# Designing a minibinder for HypA

The target is the hydrogenase maturation factor HypA.

Target sequence: MHELSLIEALIEELDNQSKSNEWGKILKVNLKVGAMRQVIPEVMVFAFQVATEGTFLDGAKLELDVVPIRWKCRTCGKEWSEEKATTGLCEECGSVDVELLNGMELEIESLEVEDINVTEN

Starting binder: QRRRTVKLPVHFLDAKEYRGMTLDELAARAETVELLMIYREDGLLLGQLEVRIDGRVRFVRVEITADEITVQ

Folding the sequences together gives this model.
């Protein structure tokens, strides 16, 4: 569910960026996603493929860079990483007073584009 | 045809056009509002929302206080 909503928002932003920059075609999208957002990469890639078929993004590839969750306990100072979203409980001291350092990223990191004109090759 | 890489640290979840709205104002205007996550960052209690609003999907960040929830 959230994967489809993220893909919808991503496509809208790609459309805005493409129009603003007058690119001919977007070939690849590198998306940075924090693990706290609980996306399944394979589902994201599939949803992107389905949603872009027959659109200005037809054939574009989506690549995900998943950023691990990083916590810091504000009581004892322990830092740790997790691969799956949790409620953030410090296992060292039992405190719930924890700070999220990484894991909520959602940004277009980079694009591979082809300029407006006839294709080569 | 020239292929090139464009660096775009674009945070497409940060819907700046709604900054300053309260959650009540946002909910009155939106078709749907869903709370995805509550977390602490830089000492602030924050929430991540998924919002269908003005015919499109936006993701917004809110600050949660005792009195009010406000789009950042």
């Amino acid at each position: 569910m959230h994967e489809l909503s993220l893909i919808e928002a991503l496509i809208e932003e790609l459309d805005n960026q493409s129009k603003s920059n007058e690119w001919g075609k977007i070939l690849k999208v590198n998306l940075k996603v924090g693990a706290m957002r609980q996306v399944i990469p394979e589902v994201m890639v599939f949803a992107f493929q389905v949603a872009t078929e027959g659109t200005f993004l037809d054939g574009a590839k989506l690549e995900l860079d998943v950023v691990p969750i990083r916590w810091k306990c504000r009581t004892c100072g322990k830092e740790w990483s997790e691969e799956k979203a949790t409620t953030g409980l410090c296992e060292e001291c039992g405190s719930v007073d924890v700070e999220l350092l990484n894991g909520m990223e959602l940004e277009i990191e980079s694009l591979e584009v082809e300029d407006i004109n006839v294709t080569e090759n | 045809q020239r292929r090139r890489t464009v660096k775009l640290p674009v945070h497409f979840l940060d819907a700046k056009e709604y900054r300053g709205m309260t959650l009540d104002e946002l909910a009155a205007r939106a078709e749907t509002v869903e709370l995805l996550m509550i977390y602490r960052e830089d000492g602030l209690l924050l929430g991540q929302l998924e919002v269908r609003i003005d015919g499109r999907v936006r993701f917004v960040r809110v600050e949660i206080t005792a009195d009010e929830i406000t789009v950042q």

All structures here are computed, and the effects on binding are estimates that no experiment has tested.

## Step 1: E34Y and R40P

Problem: Would I regret ordering E34Y with R40P, binding-wise?

Solution: Not really; predicted binding is about the same, so the starting design remains the reference. On binder strand 2, P40 trades arginine's contact with target R74 for W71, V98 and E99, keeping the backbone hydrogen bond to target L100. Binder G43 loses its bond to target E99, perhaps offsetting the new packing. Position 34 makes no lasting contact either way.

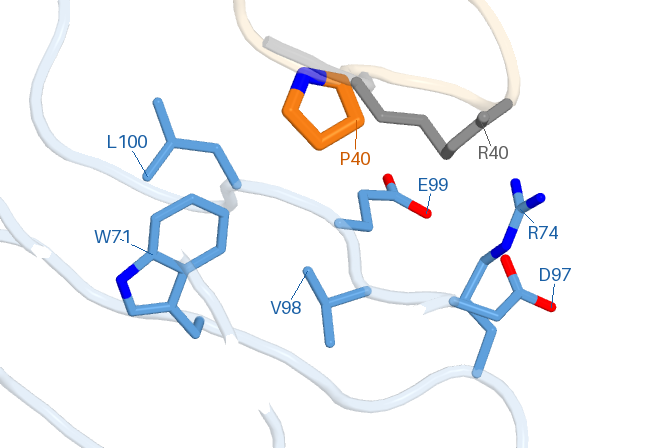
R40P, with the old side chain gray, the new one orange, and target residues including W71, R74 and L100 blue. Throughout, dashed lines are the polar contacts of just the one model drawn; the discussion ignores those that don't recur across predictions.

## Step 2: Q1S

Problem: Does Q1S favor or disfavor binding?

Solution: Neither, by prediction, and the reference stands. At the binder's tip, Q1 rests against target E114 and N117, whereas serine only grazes E114 and D115. This terminal packing seems dispensable.

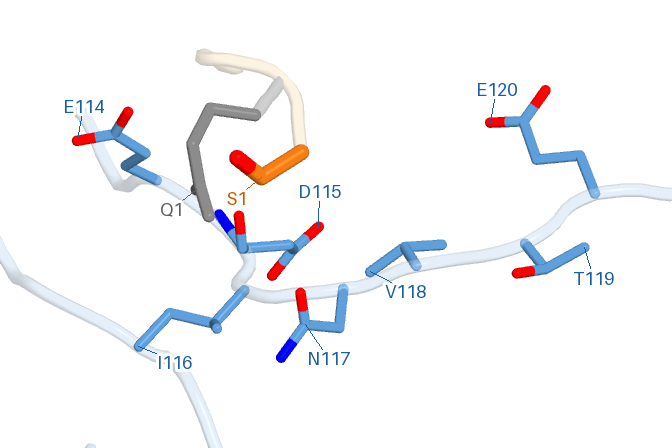
Q1S beside target E114, D115 and N117.

## Step 3: E41M and Q48E

Problem: Do E41M and Q48E do anything to binding at all?

Solution: Yes, they strengthen predicted binding, and both enter the reference. On binder strand 3, E48 turns a hydrogen bond with target R37 into a salt bridge while staying against M104. On strand 2, M41 packs against target L100, which glutamate only brushed. Either the charge pairing or the nonpolar contact could explain the gain.

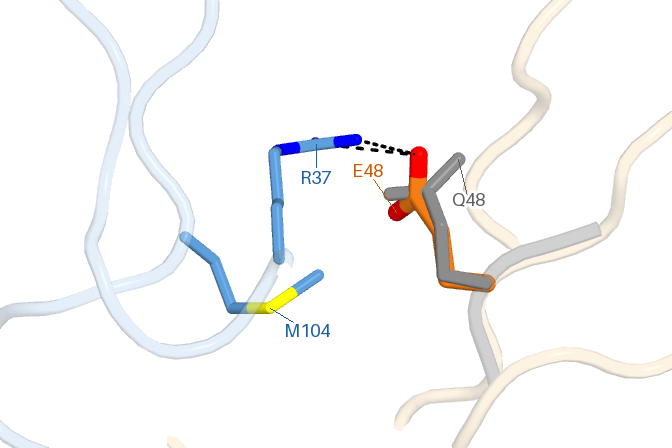
Q48E beside target R37 and M104.

## Step 4: E50A

Problem: What does E50A do to binding?

Solution: It weakens modeled binding, so E50 stays. This strand 3 glutamate hydrogen-bonds to target H2 and S5, which alanine cannot do. Binder R52 and V57 also lose contacts with target E8, and binder R56 its packing against target E12, suggesting that E50 helps seat the sheet against this helix.

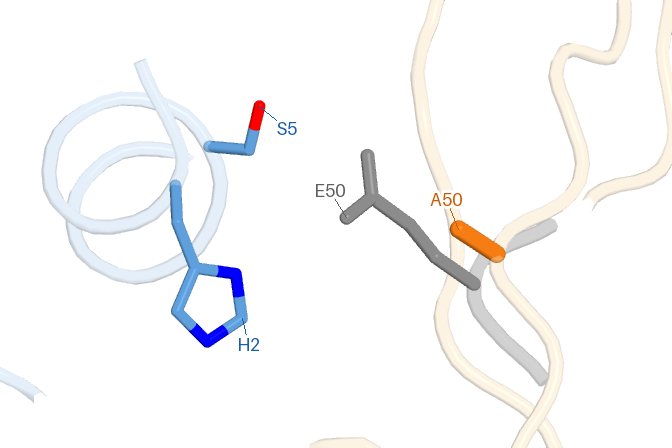
E50A beside target H2 and S5.

## Step 5: T5V

Problem: Compared with the reference, does the T5V version bind better?

Solution: No, predicted binding is on a par, and T5 stays. Both similarly shaped side chains, on binder strand 1, only skim target S110, L111 and E112, so threonine's hydroxyl probably contributes little.

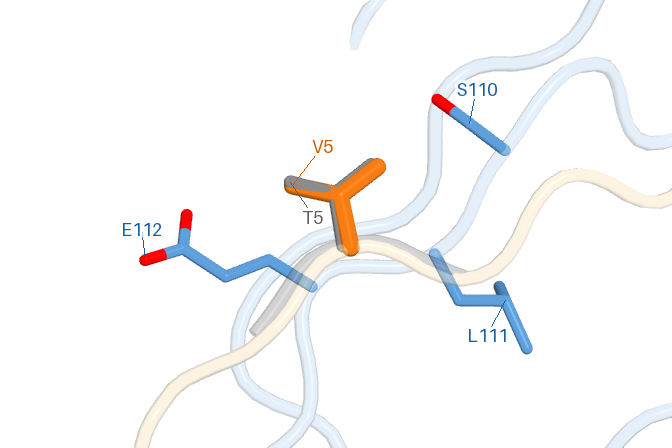
T5V beside target S110, L111 and E112.

## Step 6: L36T and E48M

Problem: Is there any binding penalty from L36T with E48M?

Solution: Yes, a penalty is predicted, and neither is kept. Uncharged M48 gives up the salt bridge to target R37 and the packing against M104. Binder position 36 merely swaps a faint contact with target H2 for one with Q38. The loss at 48 is the likelier cause, though it is not isolated.

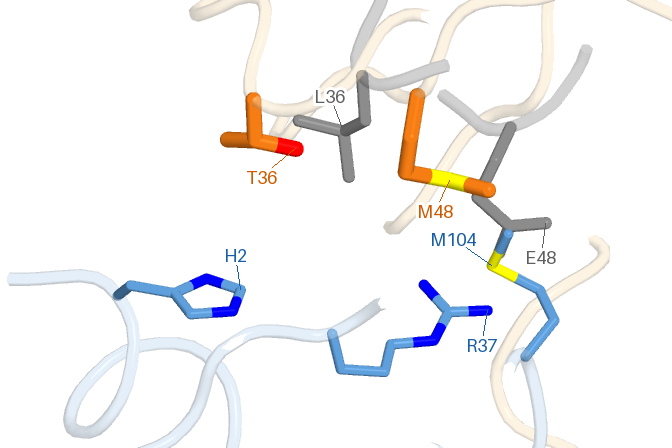
E48M and L36T with target H2, R37 and M104.

## Step 7: R2P and F12S

Problem: Would I regret ordering R2P with F12S?

Solution: Not really; computed binding holds steady, and the reference stands. Binder P2 preserves the backbone bond to target D115. In the binder's loop, F12 lies against target A9, L10, E13, L31 and L106 through I108, whereas serine only grazes L106 and E107. Binder H11 gains hydrogen bonds to target E13 and I108, which may compensate, although binder R4 and L8 lose packing.

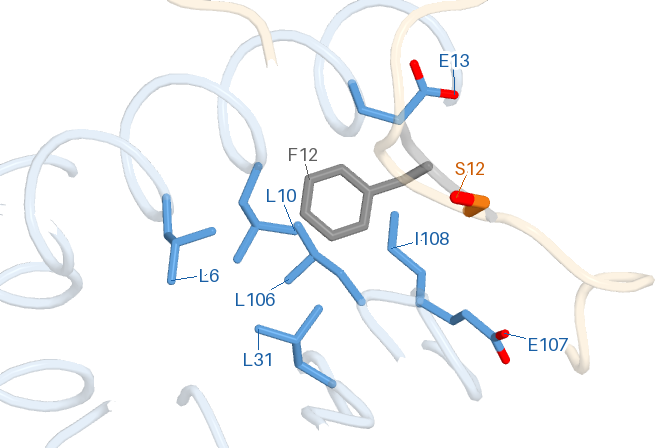
F12S with target L10, E13, L106 and I108.

## Step 8: R2L and F12Y

Problem: Do R2L and F12Y favor or disfavor binding?

Solution: They do neither in the model and are set aside. Binder L2 also holds the backbone bond to target D115. Y12 retains only target L106 from phenylalanine's broad patch, but binder L13 now reaches target L10 and E13, apparently standing in for the ring.

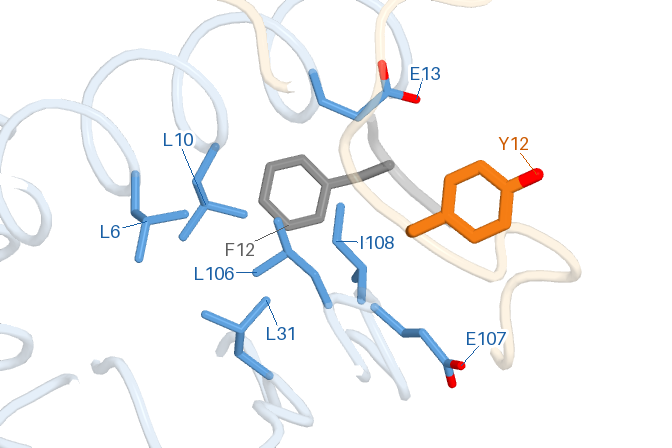
F12Y with target L10, E13 and L106.

## Step 9: F12Y and D42K

Problem: Do F12Y and D42K affect binding at all?

Solution: Not really; the pair is predicted to be neutral and is not kept. Tyrosine again leaves most of the patch, while binder L13 picks up target E13 and I108. In another loop, K42 removes a like-charge pairing with target E99 and keeps its backbone bond there, without evident net benefit.

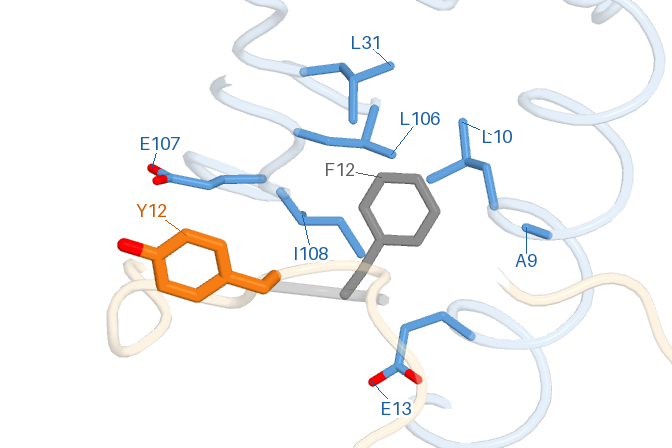
F12Y with target E13, L106, E107 and I108.

## Step 10: V10H and D14I

Problem: What do V10H and D14I do to binding?

Solution: They strengthen predicted binding and join the reference. Binder V10 skims target E107 and I108, and histidine only E107. I14 lightly meets target R37 and L106, where aspartate had no stable partner. Such faint contacts explain little, so the benefit may come from loop rearrangement: binder L13 settles against target L10, E13 and I108 as F12 withdraws.

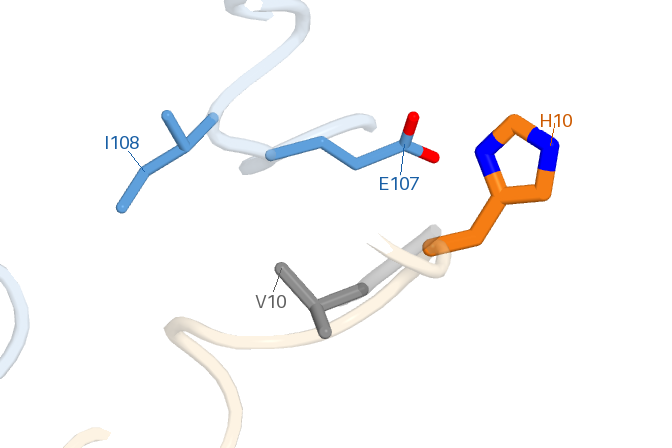
V10H beside target E107 and I108.

## Step 11: F12M and E48R

Problem: Does the version with F12M and E48R bind better than the reference?

Solution: No, predicted binding falls sharply, and both are dropped. The binder can no longer be placed reliably, so its new contacts are unknown. F12 was already disengaged, while E48 paired with target R37. Repulsion between two arginines is a plausible cause, but F12M may contribute.

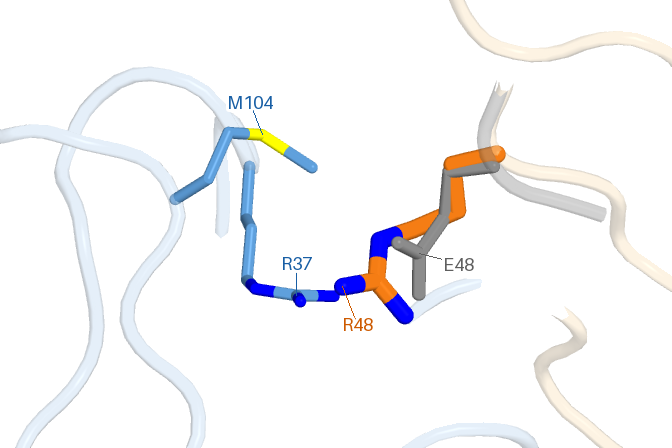
E48R with target R37 and M104.

## Step 12: F12S

Problem: Is there any binding penalty from F12S alone?

Solution: None; it brings a large predicted bonus and becomes the reference. Serine only brushes target L106 and E107, but the phenylalanine it replaces has no steady contact left to lose. Binder H11 gains packing against target E13 and Q17, and binder L8 a backbone bond to target E109. A small polar residue probably lets the loop settle. In step 7, the same replacement came with R2P and removed a well-packed ring, which may explain the difference.

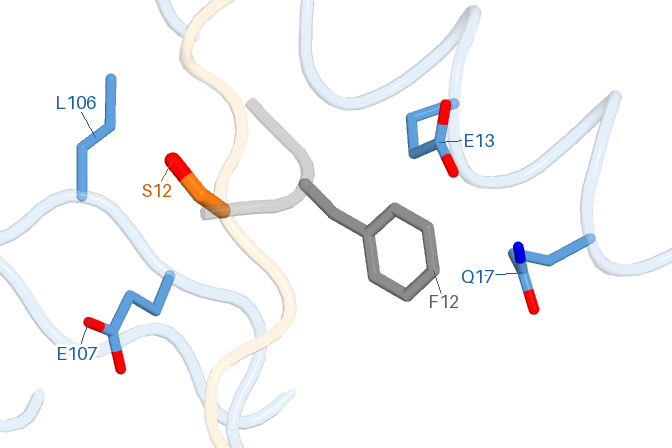
F12S with target E13, Q17, L106 and E107.

## Step 13: V57R

Problem: Is V57R something I would regret ordering?

Solution: Probably; predicted binding gets worse, so V57 stays. On binder strand 4, arginine keeps valine's contacts with target S5 and E8 and adds a salt bridge to E8. However, binder R52 loses its own bridge to that glutamate, and binder E50 its packing against target S5. The new charge seems to compete for a partner already taken.

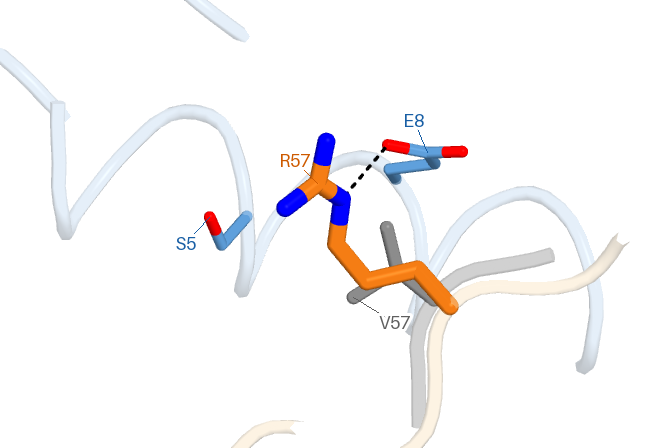
V57R beside target S5 and E8.

## Step 14: H10G and M41R

Problem: Do H10G and M41R favor or disfavor binding?

Solution: Neither, according to the model, so the reference holds. Binder G10, like histidine, hardly meets target E107. R41 exchanges packing against target L100 for packing and a hydrogen bond with L101, apparently an even trade.

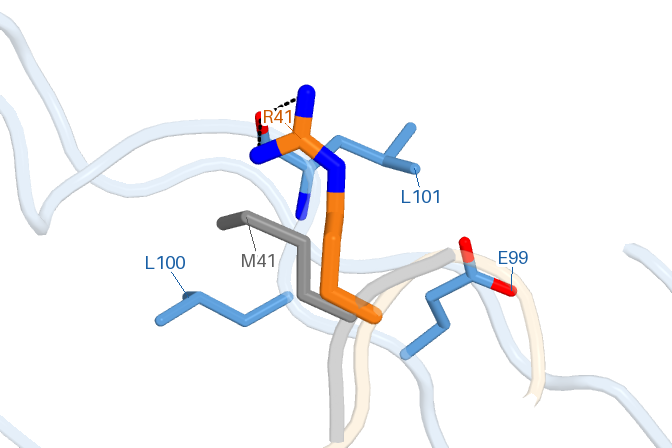
M41R beside target E99, L100 and L101.

## Step 15: R40L and M41N

Problem: Do R40L and M41N change binding at all?

Solution: Not really; the prediction is neutral, and neither is kept. Binder L40 leaves target R74 and L100 for T87, L89, V96 and V98. N41 replaces methionine's packing with a hydrogen bond to the target L100 backbone, and binder D42 switches from target E99 to R74. This region seems to accept several arrangements.

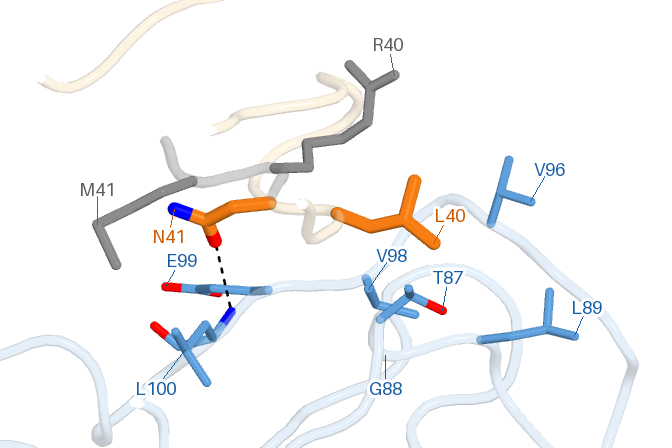
R40L and M41N with target T87, L89, V96, V98 and L100.

## Step 16: S12K and L13W

Problem: What do S12K and L13W do to binding?

Solution: They greatly weaken predicted binding and are discarded. Binder K12, like serine, only grazes target L106 and E107. W13 keeps leucine's partners and adds target L6, A9, L31 and E107, while binder H11 loses target Q17. The contacts do not readily explain so large a drop. Tryptophan's bulk may strain the loop, though lysine could share the blame.

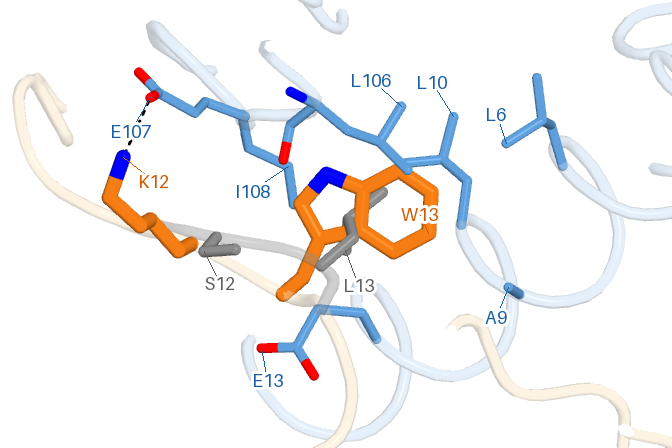
L13W and S12K with target L6, L10, E13, L106 and I108.

## Step 17: V57I

Problem: Does V57I improve binding over the reference?

Solution: No, computed binding is comparable, and V57 stays. Isoleucine, also branched and nonpolar, rests against the same target residues, S5 and E8, and its extra carbon finds no new partner.

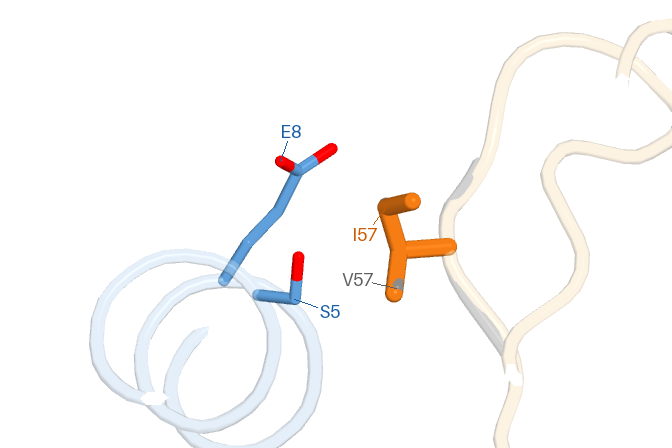
V57I beside target S5 and E8.

## What HypA wants from a binder

The best design is the reference from step 12, carrying V10H, F12S, D14I, E41M and Q48E. It is predicted to bind far better than the start, with a confidently modeled interface.

Final binder: QRRRTVKLPHHSLIAKEYRGMTLDELAARAETVELLMIYRMDGLLLGELEVRIDGRVRFVRVEITADEITVQ

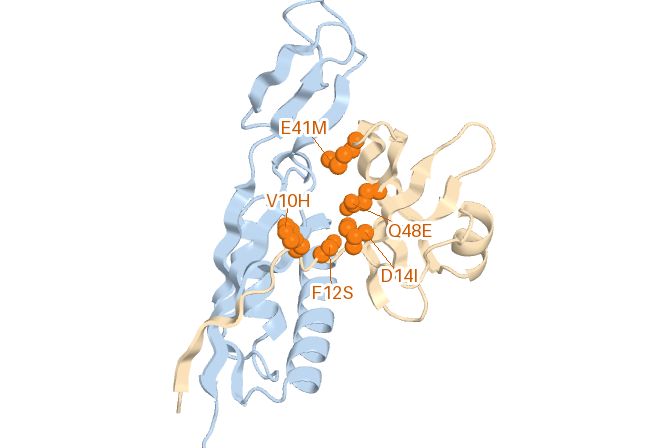
The final complex, with the target pale blue, the binder pale orange and side chains that differ from the start as orange spheres.

The predictions favor a binder whose first strand and following loop pair backbone to backbone with target L106 through D115. In that loop, they favor H11 against target E13 and Q17, a medium-sized nonpolar L13 against target L10, L106 and I108, and a small S12 in the company of H10 and I14.

Across the binder's sheet, the favored design sets hydrophobic M37, Y39 and M41 against target M36, L100 and M104. It offers glutamate at 48 for target R37 and at 50 for target S5, arginines at 52, 56 and 58 for target E8 and E12, and nonpolar side chains at 57 and 59 for the same helix.

Binder positions 1, 2, 5, 34 and 40 through 42 appear tolerant. The predictions disfavor alanine at 50 and arginine at 57 and, on the evidence of paired replacements only, losing the negative charge at 48 or combining K12 with W13.